Side-chain replacements in a nanobody designed against a tail assembly chaperone protein

The starting design is a 115-residue nanobody that sits across several helices and a loop of its target, a tail assembly chaperone protein. All structures and binding changes here come from a computational model assessing predicted interfaces, and none is measured.

Target sequence: MDKKLLDALAAKAEQRKADKAKAKQFEVGGQMLDFVKIGHTAQLDAYEAFIEASGNVSTSLSIAAQVIYDCCPALQEPALHAALGITDPYDTVWALMSVREVNVLGQQIFAWLELLPEDENAKAEQDPAKN

Starting nanobody: QVQLQESGGGLVQAGGSLRLSCAASGSKLRISRLTWYRQAPGKQREWVATMTRYGKKNYASSVEGRFTLSRDNAKNTVYLQMNSLKPEDTAVYYCNLYQDLQKYWGQGTQVTVSS

Here is the predicted structure of the unmutated complex.
Amino acid sequence: MDKKLLDALAAKAEQRKADKAKAKQFEVGGQMLDFVKIGHTAQLDAYEAFIEASGNVSTSLSIAAQVIYDCCPALQEPALHAALGITDPYDTVWALMSVREVNVLGQQIFAWLELLPEDENAKAEQDPAKN
Amino acid sequence: QVQLQESGGGLVQAGGSLRLSCAASGSKLRISRLTWYRQAPGKQREWVATMTRYGKKNYASSVEGRFTLSRDNAKNTVYLQMNSLKPEDTAVYYCNLYQDLQKYWGQGTQVTVSS
Repeated sequence: MDKKLLDALAAKAEQRKADKAKAKQFEVGGQMLDFVKIGHTAQLDAYEAFIEASGNVSTSLSIAAQVIYDCCPALQEPALHAALGITDPYDTVWALMSVREVNVLGQQIFAWLELLPEDENAKAEQDPAKN
Repeated sequence: QVQLQESGGGLVQAGGSLRLSCAASGSKLRISRLTWYRQAPGKQREWVATMTRYGKKNYASSVEGRFTLSRDNAKNTVYLQMNSLKPEDTAVYYCNLYQDLQKYWGQGTQVTVSS
């Protein structure tokens, strides 16, 4: 194997490992919160569930809310659930976000997890650095 | 019509194990979020564990490492494997199904852990 090719592929693998470790911020309830990627198997299962729910709004929104919760450690804090009077932790998302906000953020998270294509308008204004 | 049936409760010594089952009819567990709650006498119902529609499992800190969720889609059943049981785990355990913005409850199964 050509050493130049080997070095390029090794560098790409190292870049992907670093990108997987990065947190990204999204807005929830007026606050910029850190989001962390869920495990690879859960990402694929969530995408499959989302595709299967196509055409069923309540099911699609439920999946989006579950993914928002699972990717956002701040929403998972027991102190927050207690302060909001919430018994089901997954109700936290609906206490803080509208249907529109869940739909928008859910799609942004699936794009960030590399499960959906990026918004075409966002590509036209994209910073050279990768999202 | 969605119906849930819990089973597998009983009396067990501290340190022992039980496996609870929640069988669903009228809906598929694969398309729903399923949650276990428990309620001890004189206490509020508390969250124990959740399996999302896509199979992600989350646990209350009091049970993490001791309790394990699993699902058998062919039998339309979710299980809660409860290991290293403590007297403070004594409660009625309820399964709950969340589907289409509605929550459905089973009747509960008693778990009693003797010291």

Residues are numbered sequentially along each chain, not by an antibody scheme. The binder's CDR2 loop lies against the target's helices around Ile63, Gln66 and Asp70. CDR1 reaches the target's Glu52, Gln66, Asp88 and Tyr90, while CDR3 meets Ser58, Thr59, Asp88 and Asp91. The binder's framework residues Tyr37 and Trp47 rest on the target's Thr87 and Pro89. Each candidate carries one replacement and is compared with the parent sequence, meaning the best design so far.

Problem. The binder's Lys56, in CDR2, rests against the target's Asp70. Is the Lys56 to Arg candidate predicted to bind less well than the parent sequence?

Solution. No, comparable binding is predicted, and Lys56 stays. Arginine forms a salt bridge with Asp70, touches the target's Ile38 and hydrogen bonds to its backbone. Elsewhere, the binder's Lys103 stops packing against Asp88. The new bonds may be too exposed to water to add much.

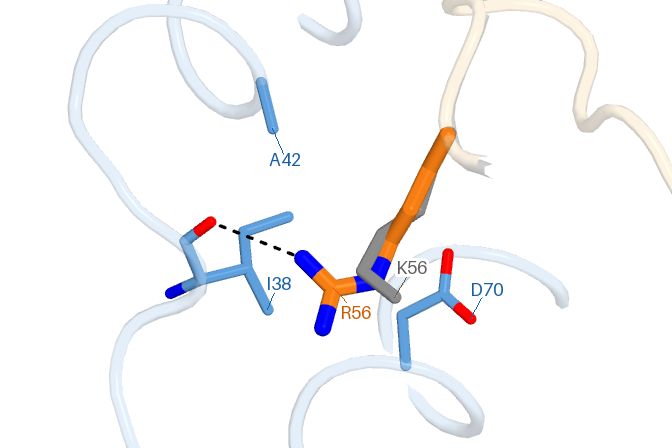
Lys56 to Arg near the target's Ile38, Ala42 and Asp70, with the old side chain gray, the new one orange and target residues blue. Here and below, any dashes link polar atoms that lie close in one sampled model; the text goes by what most predictions agree on, which may be fewer bonds.

Problem. The binder's Leu29, in CDR1, makes no steady contact with the target. Characterise the binding outcome of Leu29 to Ser.

Solution. Improved binding is predicted, and Ser29 enters the parent sequence. Serine makes no steady contact either, so the contacts do not explain the gain. A small polar residue may simply suit the loop's shape better.

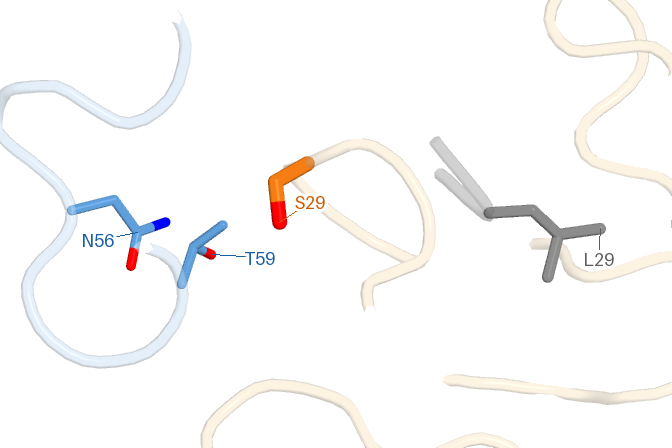
Leu29 to Ser near the target's Asn56 and Thr59, with the old binder laid onto the new pose.

Problem. The binder's Thr52, in CDR2, lies against the target's Tyr90. Does Thr52 to Gln strengthen the binder's modelled hold?

Solution. No, predicted binding gets much weaker, and Thr52 is kept. The model cannot place this candidate on the target with confidence, so its contacts are unknown. The space beside Tyr90 may fit a short threonine but not a longer glutamine.

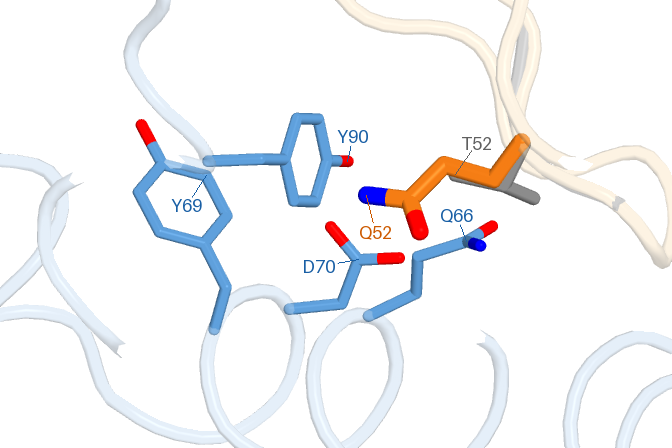
Thr52 to Gln, laid onto the earlier design's pose, with the target's Gln66, Tyr69, Asp70 and Tyr90.

Problem. The binder's Arg33, in CDR1, packs against the target's Gln66 and Tyr90 and forms a salt bridge with Asp88. Could Arg33 to Leu cost the binder some of its predicted grip?

Solution. Yes, the modelled grip loosens greatly, so Arg33 remains. No reliable bound arrangement emerges. Leucine offers a hydrophobic surface, but it probably lacks the reach and positive charge that suit this acidic patch.

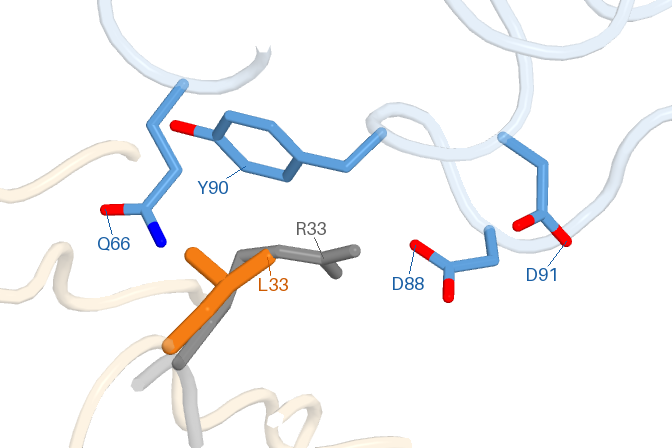
Arg33 to Leu with the target's Gln66, Asp88, Tyr90 and Asp91.

Problem. In the current parent sequence, Ser32 of CDR1 hydrogen bonds to the target's Ser62. Is Ser32 to Asp worth making?

Solution. Probably, yes. A gain in binding is predicted, and Asp32 is carried forward. Aspartate touches the target's Thr59 and Ser62, hydrogen bonds to Thr59, and makes a backbone hydrogen bond with Gln66. The binder's Arg33 gains bonds to Asp91 and the Tyr90 backbone, and its Thr35 bonds to Asp88. Against this, Arg33 leaves Gln66, Arg53 loses its salt bridge with the target's Glu52, and Asn58 loses its bond to Asp70. A short carboxylate seems to suit this polar helix face, though the wider rearrangement may also contribute.

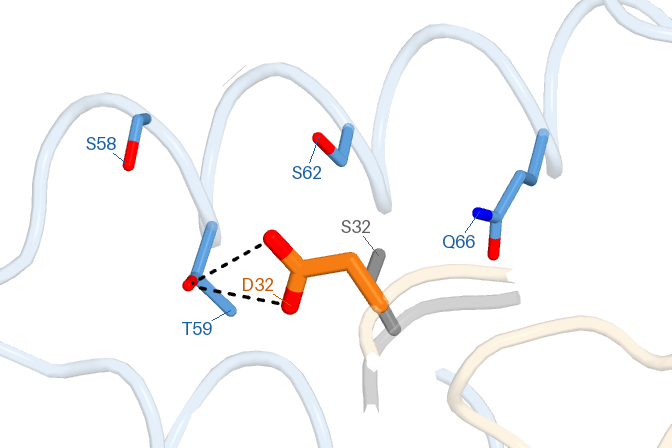
Ser32 to Asp with the target's Ser58, Thr59, Ser62 and Gln66.

Problem. The binder's Arg53, in CDR2, now touches the target's Thr59 and Ile63 and makes a backbone hydrogen bond with Gln66. Would you expect Arg53 to Lys to loosen the hold?

Solution. No, it is predicted to tighten it, and Lys53 joins the parent sequence. Lysine keeps the Ile63 contact and the backbone bond but leaves Thr59. The binder's Asp32 trades its Thr59 contacts and its packing on Ser62 for hydrogen bonds to Ser62 and Gln66, and Arg33 returns to Gln66. Removing the bulky tip of arginine may let these neighbours settle better.

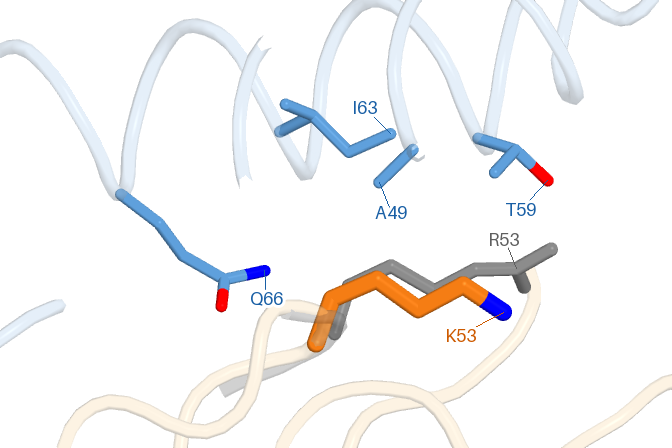
Arg53 to Lys with the target's Ala49, Thr59, Ile63 and Gln66.

Problem. The binder's Asp32 now hydrogen bonds to the target's Ser62 and Gln66. Is weaker binding expected from Asp32 to Tyr?

Solution. Yes, much weaker binding is predicted, and Asp32 stays. Tyrosine only leans on the target's Thr59, and both hydrogen bonds disappear. The binder's Arg33 gains a bond to Gln66, but Lys53 loses its contacts with Ile63 and Gln66. The ring is probably too large for a site that accommodates serine and aspartate.

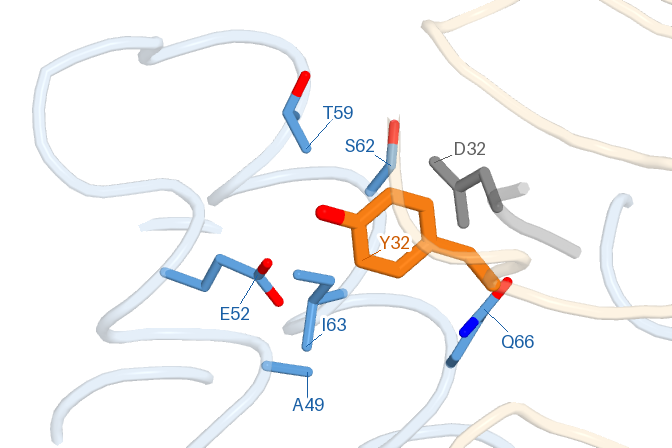
Asp32 to Tyr with the target's Ala49, Glu52, Thr59, Ser62, Ile63 and Gln66.

Problem. The binder's Leu101, in CDR3, rests on the target's Ser58. Characterise the binding outcome of Leu101 to Pro.

Solution. Impaired binding is predicted, so Leu101 is retained. Proline has no steady contact with the target, although the binder's Asp100 now touches Ser58 and Arg33 gains a salt bridge with Asp91. Proline restricts the backbone and removes its amide hydrogen, which may distort CDR3.

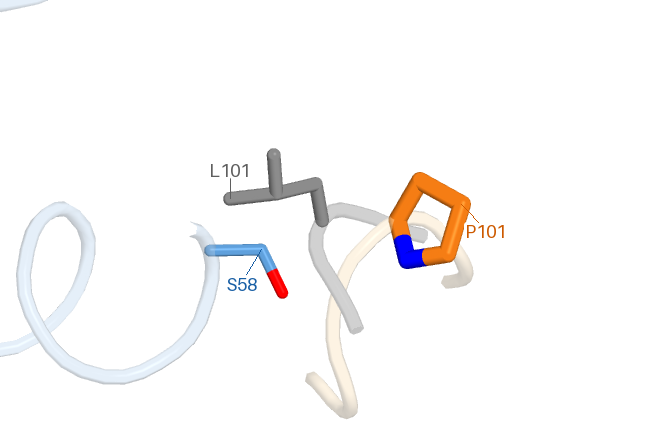
Leu101 to Pro with the target's Ser58.

Problem. With the binder's Leu101 still against the target's Ser58, does Leu101 to Val strengthen the computed hold?

Solution. No, predicted binding stays roughly where it was, and the parent sequence is unchanged. The shorter valine only grazes Ser58. That contact therefore seems to be worth little, which suggests that proline's penalty comes mainly from its effect on the backbone.

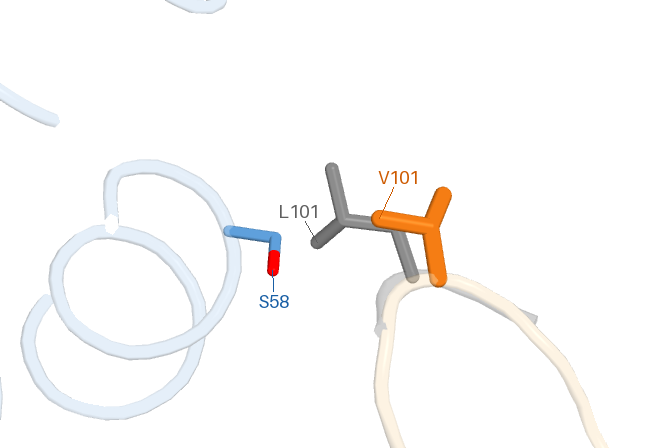
Leu101 to Val with the target's Ser58.

Problem. The binder's Tyr54, in CDR2, nestles among the target's Asp45, Ala46, Ile63, Gln66 and Val67. It hydrogen bonds to Asp70 and to the backbone of Gln66 and Val67. Could Tyr54 to Phe cost the binder some of its predicted grip?

Solution. Yes, the computed grip loosens sharply, and Tyr54 is kept. Phenylalanine retains all the packing and adds the target's Ala49, but makes none of the hydrogen bonds. The binder's Lys53 also leaves Ile63, and at Asp70 a salt bridge from Lys56 appears while the bond from Asn58 goes. Since only a hydroxyl is removed, the pocket appears to need polar bonding as well as a ring.

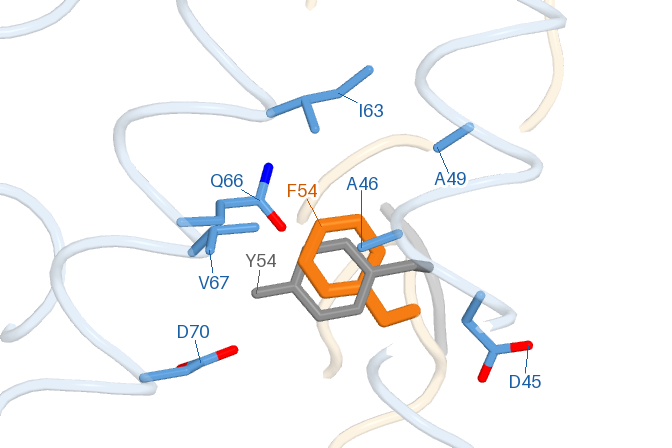
Tyr54 to Phe with the target's Asp45, Ala46, Ala49, Ile63, Gln66, Val67 and Asp70.

Problem. The binder's Lys53 touches the target's Ile63 and makes a backbone hydrogen bond with Gln66. Is Lys53 to Asn worth making?

Solution. Not for binding, as no real change is expected, and Lys53 stays. Asparagine preserves both interactions. The binder's Arg33 and Lys56 gain salt bridges with Asp91 and Asp70 respectively, while Asn58 loses its bond to Asp70. Position 53 apparently needs no positive charge, and both lysine and asparagine avoid the bulk of arginine.

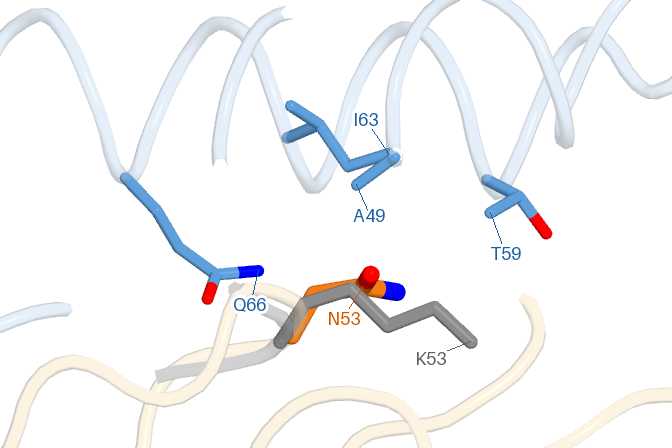
Lys53 to Asn with the target's Ala49, Thr59, Ile63 and Gln66.

Problem. The binder's Tyr54 packs between the target's helices and bonds to Gln66, Val67 and Asp70. Would you expect Tyr54 to His to loosen the hold?

Solution. Yes, it is predicted to loosen considerably, and Tyr54 remains. Histidine still bonds to Asp70 and touches Asp45, Ala46 and Gln66, but loses Ile63, Val67 and the bonds to the target's backbone. Elsewhere, the binder's Arg33, Thr35 and Asn58 gain contacts around the target's Tyr90, while Asn58 loses its bond to Asp70 and Lys103 its salt bridge with Asp88. A smaller polar ring seems unable to fill the pocket.

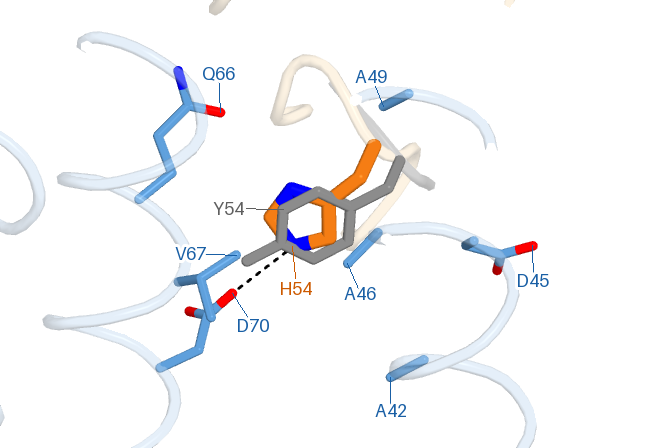
Tyr54 to His with the target's Ala42, Asp45, Ala46, Ala49, Gln66, Val67 and Asp70.

Problem. The binder's Asn58, in CDR2, hydrogen bonds to the target's Asp70 and Tyr90. Is the Asn58 to Ser candidate expected to bind less well than the parent sequence?

Solution. No, similar binding is predicted, and Asn58 stays. Serine loses both bonds and only brushes Tyr90. The binder's Thr35 gains contacts with Asp88 and Arg33 pairs with Asp91, while Tyr37 and Lys103 each lose an interaction with Asp88. The asparagine's bonds may contribute little, or these shifts may compensate for them.

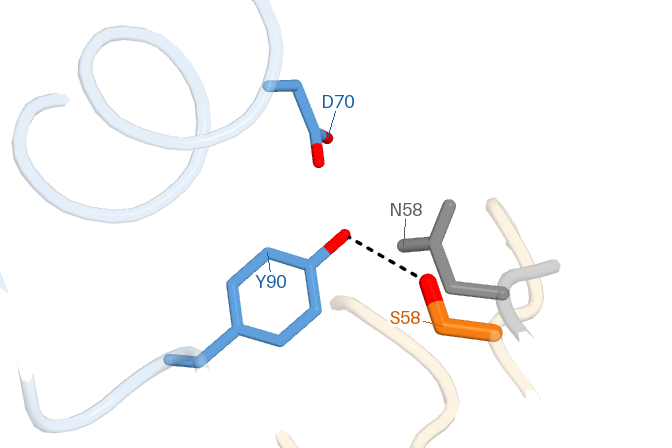
Asn58 to Ser with the target's Asp70 and Tyr90.

Problem. The binder's Arg33 lies along the target's Gln66 and Tyr90 and pairs with Asp88. Characterise the binding outcome of Arg33 to Val.

Solution. Severely impaired binding is predicted, and Arg33 is retained. As with leucine, the model finds no trustworthy placement. Both results suggest a need for length and positive charge, although neither separates the two.

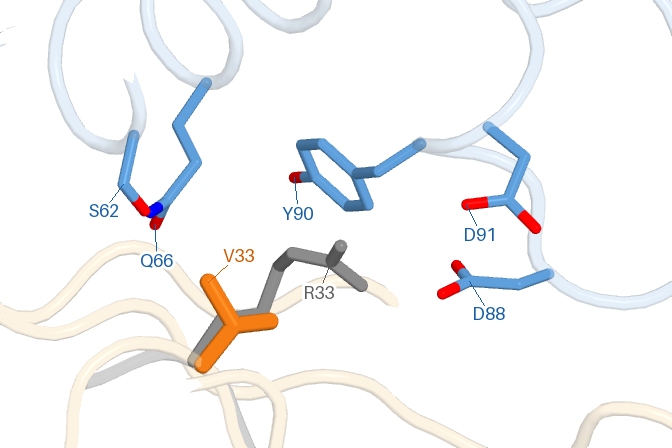
Arg33 to Val, laid onto the earlier design's pose, with the target's Ser62, Gln66, Asp88, Tyr90 and Asp91.

Problem. The binder's Tyr54 spans the target's pocket from Asp45 and Ala46 to Val67 and Asp70. Does Tyr54 to Val strengthen the predicted hold?

Solution. No, modelled binding gets far weaker, and Tyr54 stays. Valine touches only Ala46 and Gln66, with one backbone hydrogen bond to Gln66. The binder's Arg33 leaves Gln66 and gains bonds to Tyr90 and Asp91, Thr35 bonds to Asp88, and Tyr37 loses Thr87 and Asp88. Valine presumably supplies neither the ring's packing nor the hydroxyl's bonds.

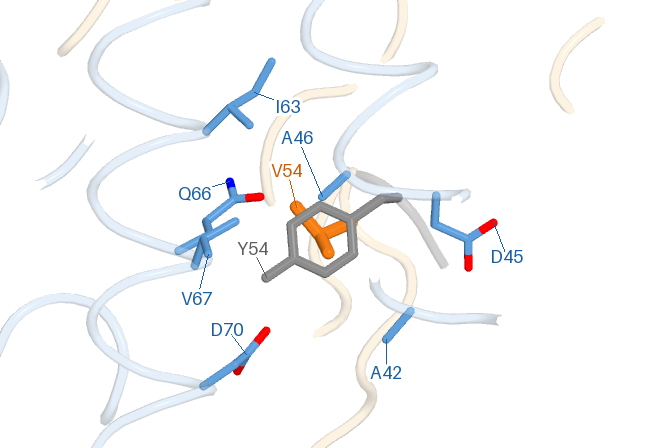
Tyr54 to Val with the target's Ala42, Asp45, Ala46, Ile63, Gln66, Val67 and Asp70.

The best design carries Leu29 to Ser, Ser32 to Asp and Arg53 to Lys. Its interface is modelled with confidence, and it is predicted to bind far better than the starting nanobody.

Final nanobody: QVQLQESGGGLVQAGGSLRLSCAASGSKSRIDRLTWYRQAPGKQREWVATMTKYGKKNYASSVEGRFTLSRDNAKNTVYLQMNSLKPEDTAVYYCNLYQDLQKYWGQGTQVTVSS

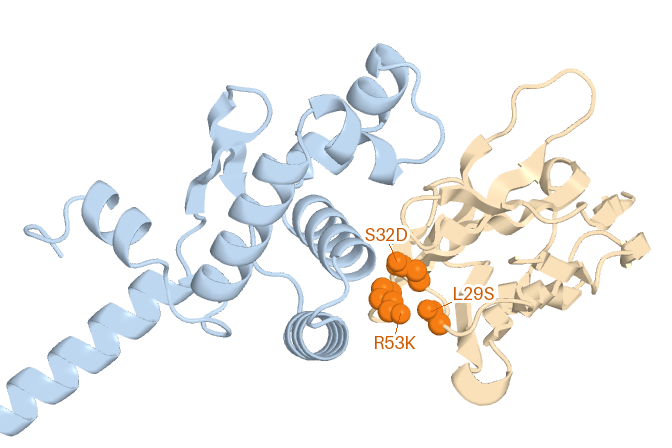
The whole final complex, with the target pale blue, the binder pale orange and side chains that differ from the start as orange spheres.

The predictions favor an interface carried by the binder's Tyr54 and Arg33. Tyrosine supplies both a ring for the target's pocket around Ala46, Ile63 and Val67 and a hydroxyl for hydrogen bonding near Asp70. Arginine supplies a long, positive side chain that passes the target's Tyr90 to reach Asp88. Around these, the predictions favor aspartate at binder position 32, facing the target's Ser62 and Gln66, and a compact threonine at 52, against Tyr90. They prefer lysine or asparagine to arginine at 53 and, for unclear reasons, serine to leucine at 29.

Binder positions 56, 58 and 101 tolerate conservative replacements without predicted gain. The changes to avoid are aliphatic residues at 33, added bulk at 32 or 52, proline at 101, and giving up either the ring size or the hydroxyl of Tyr54.